Engineer: What are we starting from, and how does it sit?

The target is guanylate kinase: MATHDDVRQAARLTVLAGPSGAGKDSVTALVRARSPGLWRAVPMTTRPRRHHEVDGVHYRFVDRAEFARLLEAGQLLEWSDIGAYRYGTPREPVRNWLSAGRPVLLTIDLRGARQVRAAMPEARLVYLAPPGDDGRAAGPEFDVTIVNDVVERAADELVGLLGSSSLTPT

The starting binder is a 78-residue minibinder: ESFLDIFFGDDEKEKFIQMAYLVYLLLKDIIKNAKNGKMSRKQVAENLAYVYGLIVNYLEGDDDDDSYYDYYRRKKRR

Predicted complex (target, then binder):
Amino acid sequence: MATHDDVRQAARLTVLAGPSGAGKDSVTALVRARSPGLWRAVPMTTRPRRHHEVDGVHYRFVDRAEFARLLEAGQLLEWSDIGAYRYGTPREPVRNWLSAGRPVLLTIDLRGARQVRAAMPEARLVYLAPPGDDGRAAGPEFDVTIVNDVVERAADELVGLLGSSSLTPT
Amino acid sequence: ESFLDIFFGDDEKEKFIQMAYLVYLLLKDIIKNAKNGKMSRKQVAENLAYVYGLIVNYLEGDDDDDSYYDYYRRKKRR
């Protein structure tokens, strides 16, 4: 049995977080298109769906009662209140994909990232810094900083991280 | 000089360049992975829906999106 190889091949949750305006959605879109084997965690929200949004793609749209039930049942990996609406990440799909050996990307705000750091010490937290920001404000919970100077370069760097079982500089 | 210089003011030109380039990169990768069989029909549709959403947010002046084109606008305006 290949026990050592099994540990080495375990999939890792990667979290992309950063300040408003850092370009998280643009970088995520490129990574998603370049890495079809990657599972992007679909966040859950109580915000009404906009006409161009697709349930299960942009968000999983739920009412406040359903959100509350999942939250109270411990079924959210992280969650935030933003304005009048709630956002969160369902825990089970993330766990299931990681257990199946599939890398998972979660793009969330800084509050959610801190929750993931606390809940999953093995997660890789990536801070996306806007240009001219060296990422010193990222905080100690972040393992890697990517400066979004050119969106395709930042996406390539993140794809490289997602394809590794460790953050080995190469 | 460039086609974009002829038709747009500097600020509008840079916004268009950012969004057009992002869409180009996205479509290039989607087509590549559809052709090589790495992306299912469902995954293609999901990625195209995401591209459409980015375009709509750009055209409507995105109220709550955190995207690369916001960064480019801010850099240009100072």

Analyst: Binder helix 2 lays Leu22, Leu25 and Leu26 on the target's helical surface around Leu30. Helix 3 runs past target Arg32, His52 and His58, and the acidic loop after it reaches target Lys24 and Arg50. All structures and binding outcomes here are computational estimates, and none has been measured.

Engineer: With that binder as the template, does swapping in Ile30→Phe and Gly53→Leu reduce affinity?

Analyst: Yes, predicted affinity falls sharply. Ile30 in helix 2 only grazes target Ala33, and Gly53 in helix 3 grazes target His52 and His58. The variant has no reliable pose, so added bulk is only a suspect, and neither swap can be singled out.

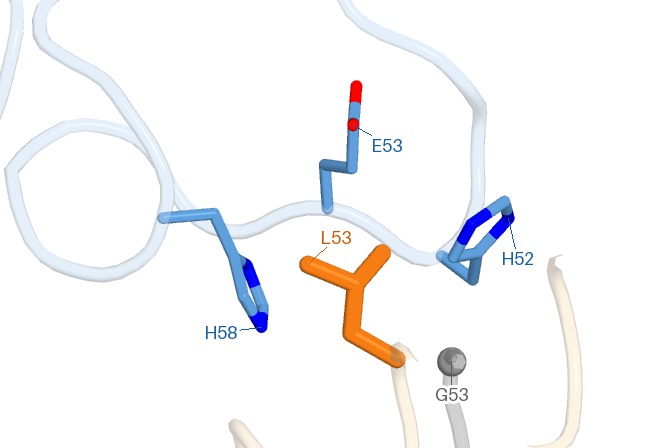
Gly53→Leu beside target His52, Glu53 and His58, with the old side chain gray, the new one orange and target residues blue. In every panel, a dashed line is a polar contact in that particular model; the text goes by what most predictions agree on, which may be fewer bonds.

Engineer: What happens to binding with Val56→Gln in helix 3?

Analyst: It probably stays level. Both side chains rest against target His52, and binder Leu54 gains contact with target Asp25. We keep the template.

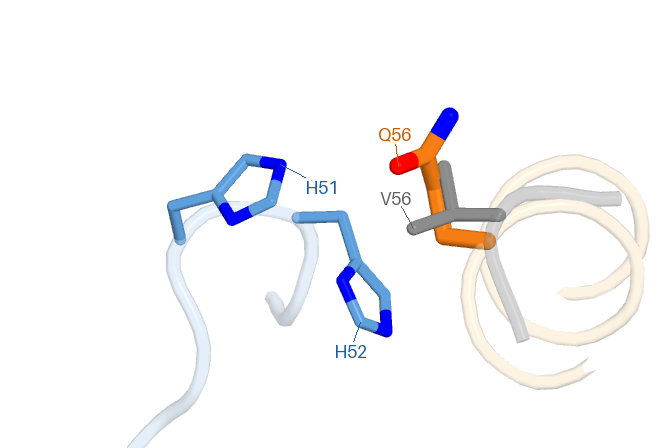
Val56→Gln near target His51 and His52.

Engineer: Might Ile30→Tyr with Arg74→Asn bind more poorly?

Analyst: Yes, poorer binding is expected. Tyr30 settles against target Ala33, while position 74 in helix 4 still only skims target Gly21. Binder Met39 loses Ala33, and binder Glu46 and Asn47 lose target Arg32. The ring may displace its neighbors, though this step doesn't separate the swaps.

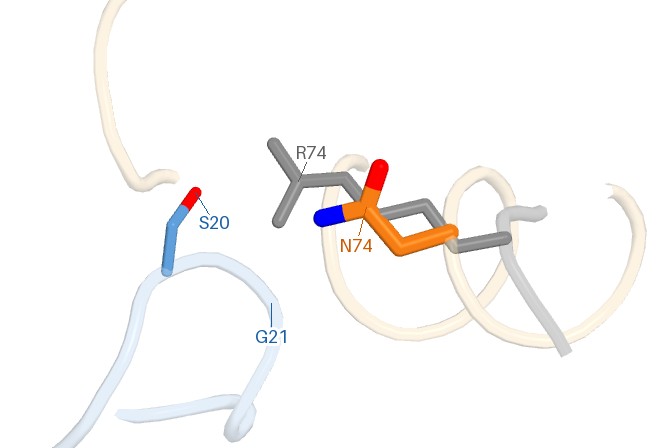
Arg74→Asn near target Ser20 and Gly21, with the old binder overlaid on the new pose.

Engineer: Do Lys38→Gln and Asn47→Asp reduce affinity?

Analyst: Yes, modelled affinity decreases. Loop residue Gln38 moves closer against target Pro36, but Asp47 in helix 3 loses asparagine's contact with target Arg32, despite its complementary charge. The pose shifts, and binder Asp29, Met39 and Gln43 each lose a contact with the target's Ala33 to Pro36 stretch. Either swap could be responsible.

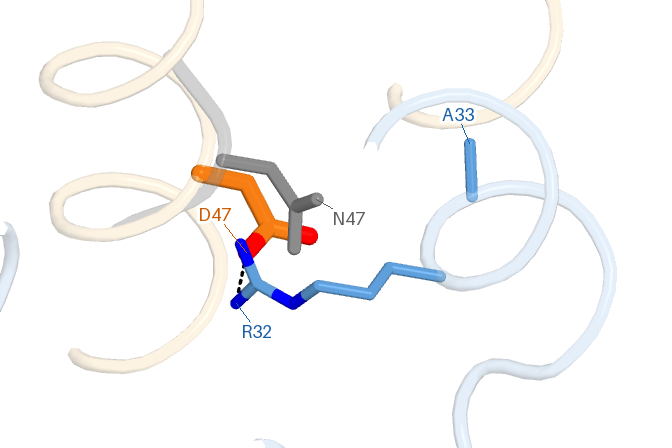
Asn47→Asp near target Arg32 and Ala33.

Engineer: What happens with Tyr68→Gln in the acidic loop?

Analyst: Binding probably holds level. Tyr68 lies against target Val151 and makes a backbone hydrogen bond to target Ser26, whereas glutamine just brushes target Lys24. The binder repositions and its Glu46 and Asn47 release target Arg32, without evident cost.

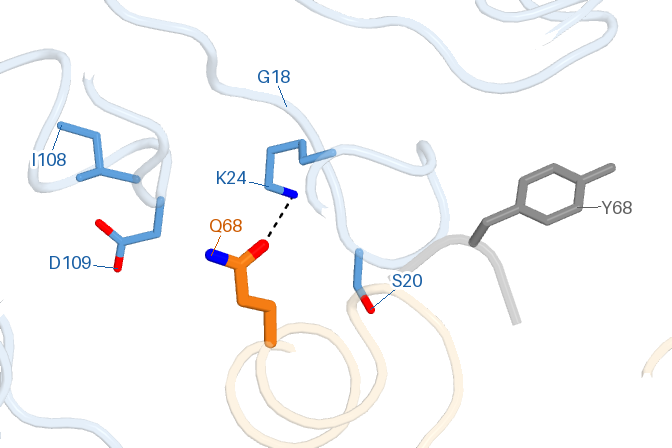
Tyr68→Gln with target Gly18, Ser20, Lys24, Ile108 and Asp109, the old binder overlaid on the new pose.

Engineer: Might Glu46→Tyr bind more poorly?

Analyst: Yes, it should bind less well. Tyrosine keeps this helix 3 position against target Val57 but cannot replace the salt bridge to target Arg32, and binder Asn47 loses that arginine too. Extra packing between binder Tyr21 and target Glu152 doesn't compensate. The charge plausibly matters, although the previous step lost the same bridge harmlessly.

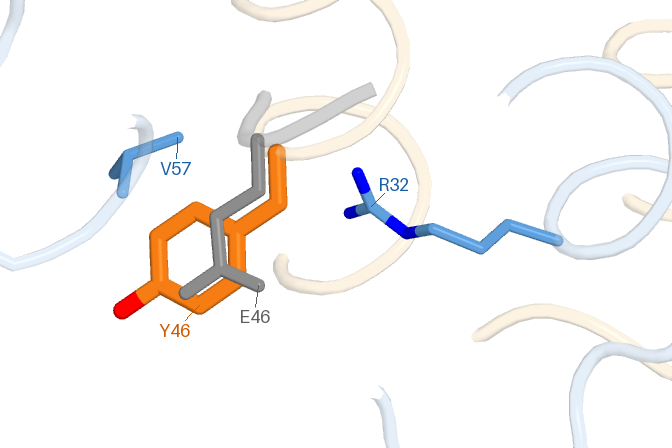
Glu46→Tyr beside target Arg32 and Val57.

Engineer: Does Asp64→Ile reduce affinity?

Analyst: No, predicted affinity is steady. The loop gives up a salt bridge to target Arg50, leaving isoleucine at the fringe of target Arg50 and Tyr87. Salt bridges on flexible loops often contribute little, which may apply here.

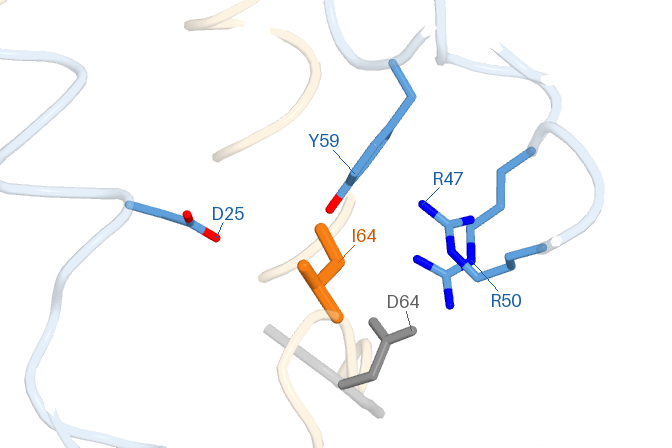
Asp64→Ile with target Asp25, Arg47, Arg50 and Tyr59.

Engineer: What happens with Glu60→Ile and Ser67→Asp together?

Analyst: Binding probably stays the same. Position 60 in helix 3 only grazes target His51 either way. In the loop, Ser67 skims target Gly23 and Ser26, while Asp67 sits near the like charge of target Asp25. Any repulsion seems small or offset.

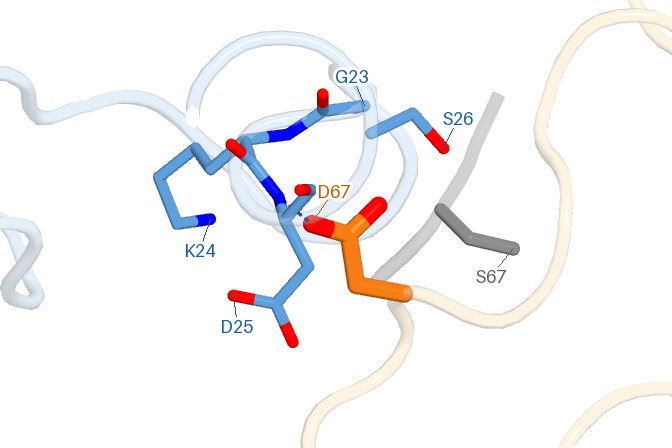
Ser67→Asp near target Gly23, Lys24, Asp25 and Ser26.

Engineer: Might Asp66→Ser bind more poorly?

Analyst: No, binding should be similar. Asp66 nestles into the target's Ser20 to Asp25 segment, hydrogen bonding to its backbone and forming a salt bridge with Lys24. Serine holds none of this, and the pose moves. I infer that the binder's loop isn't the main anchor, however well connected it looks.

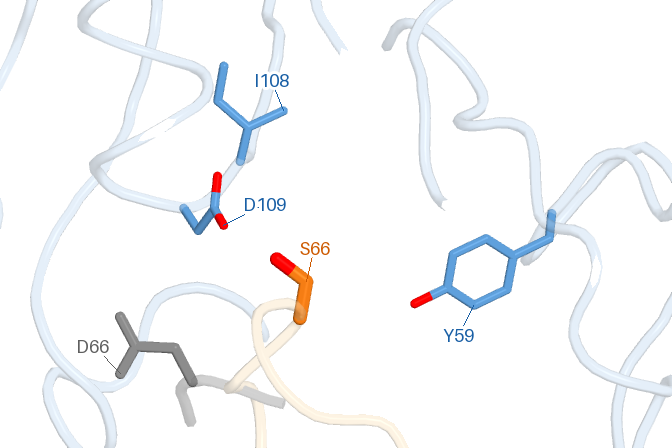
Asp66→Ser with target Tyr59, Ile108 and Asp109, the old binder overlaid on the new pose.

Engineer: Does Tyr21→Lys in helix 2 reduce affinity?

Analyst: No, computed affinity holds steady. The hydrogen bond to target Glu152 disappears, and lysine forms no lasting pair with that acid. Elsewhere, binder Asp64 gains a salt bridge to target Arg47.

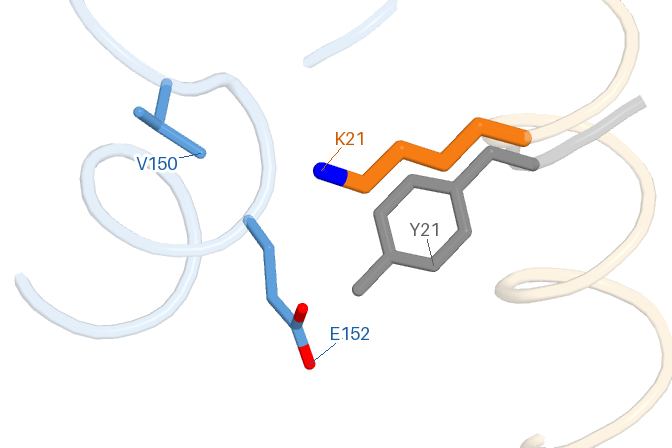
Tyr21→Lys near target Val150 and Glu152.

Engineer: What happens with Tyr68→Leu?

Analyst: Binding probably deteriorates. Leucine keeps neither of tyrosine's contacts, with target Ser26 and Val151, and binder Glu46 loses its bridge to target Arg32. Glutamine lost those too without harm, so contacts don't explain the difference. This loop position may prefer a side chain with a polar group.

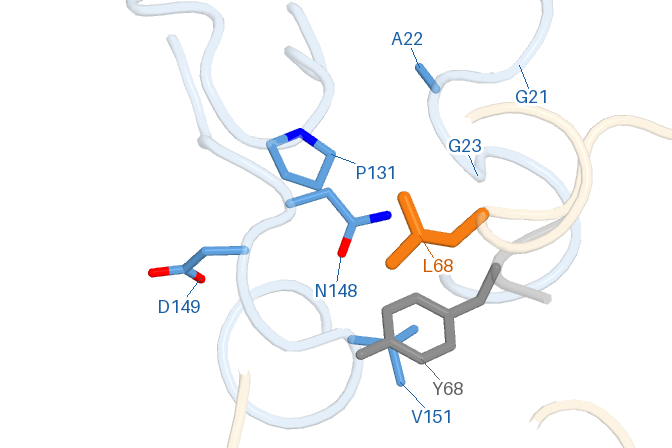
Tyr68→Leu with target Gly21, Ala22, Gly23, Pro131, Asn148, Asp149 and Val151.

Engineer: Might Val56→His bind more poorly?

Analyst: No, similar binding is expected. Where valine touches only target His52, histidine packs against and hydrogen bonds to both His51 and His52, while binder Asn47 loses target Arg32. The new bonds may merely replace bonds to water. The starting design remains the template.

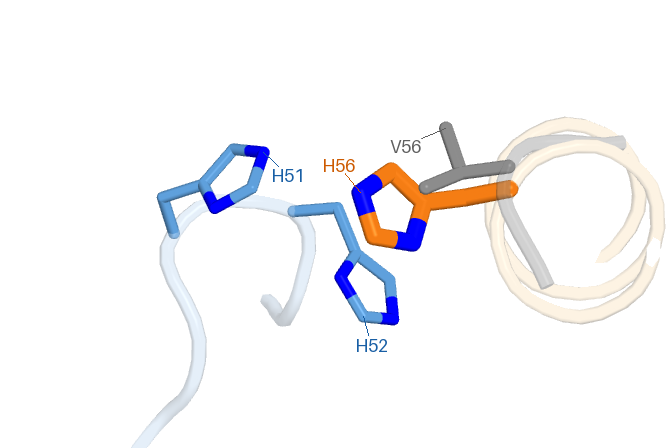
Val56→His beside target His51 and His52.

Engineer: Does Gly53→Tyr reduce affinity?

Analyst: No, predicted affinity increases. Glycine hardly reaches target His52 and His58, but tyrosine lies against both and against target Glu53, as the pose adjusts. The ring likely fills vacant space between polar loop residues, and replacing glycine may steady helix 3. So bulk here needn't explain the earlier result with leucine, which came alongside Phe30. This becomes the template.

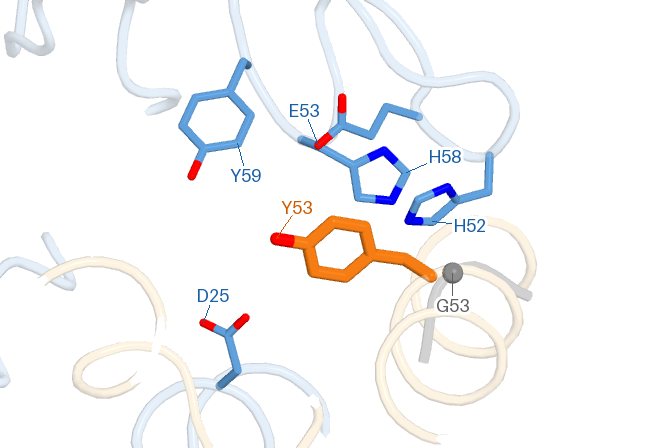
Gly53→Tyr with target Asp25, His52, Glu53, His58 and Tyr59.

Engineer: What happens when that template carries Asp29→Ala and Tyr50→Trp?

Analyst: Binding probably improves. In helix 2, Ala29 keeps contact with target Ala33 but gives up the salt bridge to target Arg34. In helix 3, Tyr50 touches target Ala29, Arg32, Arg40 and His58, hydrogen bonding to Arg40. Tryptophan drops that bond and packs against target Asp25, Arg40 and His58.

The pose shifts: binder Asn47 moves its packing from target Arg32 to Ala33, and binder Leu22 leaves target Leu30. A broader ring and a helix-favoring alanine could each help, so neither gets sole credit. Both join the template.

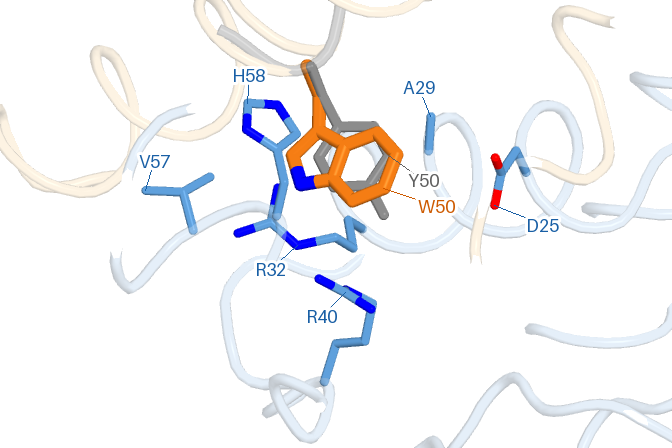
Tyr50→Trp with target Asp25, Ala29, Arg32, Arg40, Val57 and His58.

Engineer: Might Asp70→Gly in helix 4 bind more poorly?

Analyst: No, it should bind about as well. The salt bridge to target Arg47 goes and nothing replaces it, suggesting another dispensable charge pair.

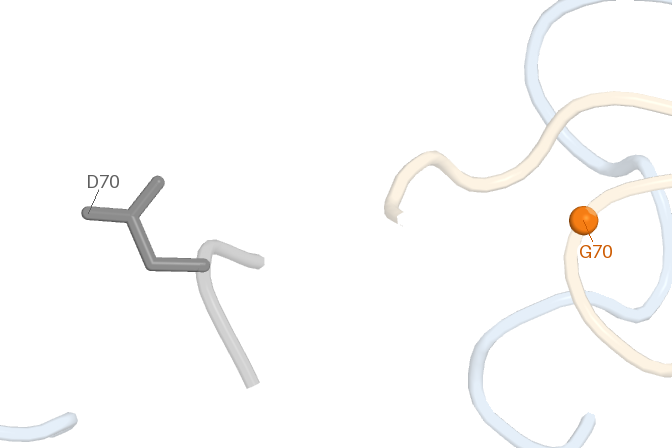
Asp70→Gly, with the old binder overlaid on the new pose and no target residue close enough to draw.

Engineer: Does Leu22→Pro reduce affinity?

Analyst: Yes, modelled affinity decreases. Leucine lies against target Ser26 and Val151, and proline keeps only Val151. Lacking a backbone NH, proline probably also distorts helix 2. The pose shifts, and new polar contacts from binder Glu60, Asp64 and Asp66 don't make up the loss.

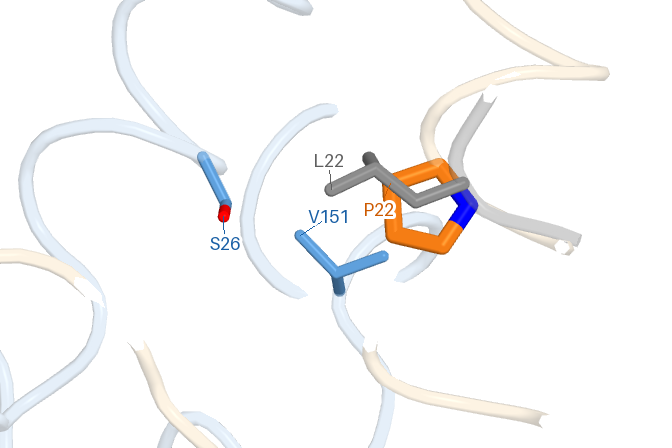
Leu22→Pro beside target Ser26 and Val151.

Engineer: What happens with Gln18→Arg in helix 2?

Analyst: Binding probably stays level. Neither side chain holds on to the target, so the added charge has no evident partner there.

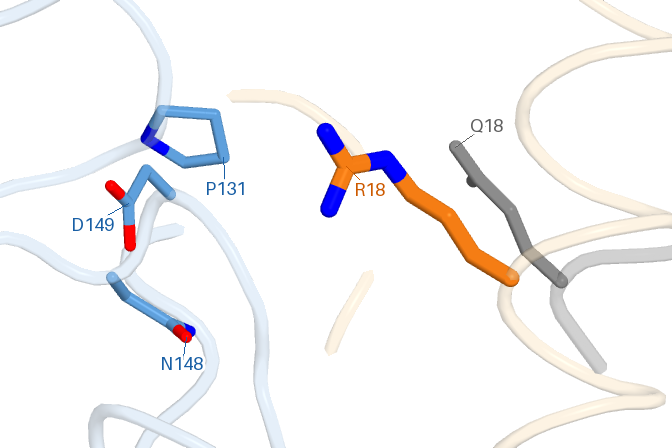
Gln18→Arg with target Pro131, Asn148 and Asp149.

Engineer: Which design comes out best overall?

Analyst: The one carrying Gly53→Tyr, Asp29→Ala and Tyr50→Trp. It has a confidently modelled interface and is predicted to bind better than the start.

Its sequence is: ESFLDIFFGDDEKEKFIQMAYLVYLLLKAIIKNAKNGKMSRKQVAENLAWVYYLIVNYLEGDDDDDSYYDYYRRKKRR

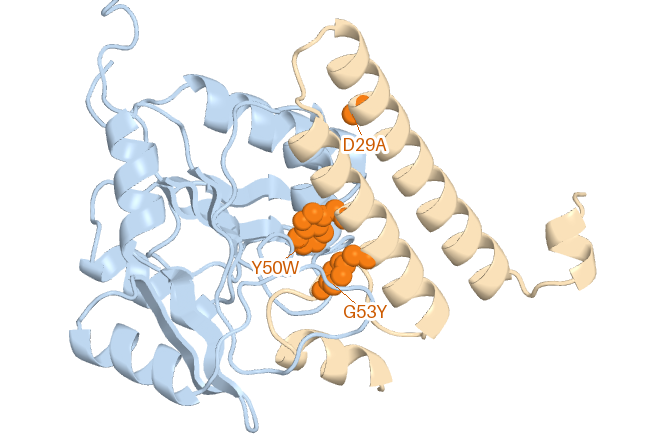
The final complex, with the target pale blue, the binder pale orange and side chains that differ from the start as orange spheres.

Engineer: So what does this target want from a binder?

Analyst: The predictions favor an interface carried by helices 2 and 3. Helix 3 does best with tyrosine at 53, against target His52, Glu53 and His58, and with Glu46 and Asn47 facing target Arg32 and Ala33. Tryptophan at 50 and a small alanine at 29 are favored as a pair. Helix 2 keeps leucines at 22, 25 and 26 against the surface around target Ser26, Leu30 and Val151, though only 22 is tested.

Extra hydrogen bonds at binder position 56 bring no predicted gain, and the salt bridges from 64, 66 and 70 each look dispensable. The predictions disfavor proline at 22, tyrosine at 46 and leucine at 68. Aromatic rings at 30 and aspartate at 47 also deserve caution, although they appear only in paired swaps.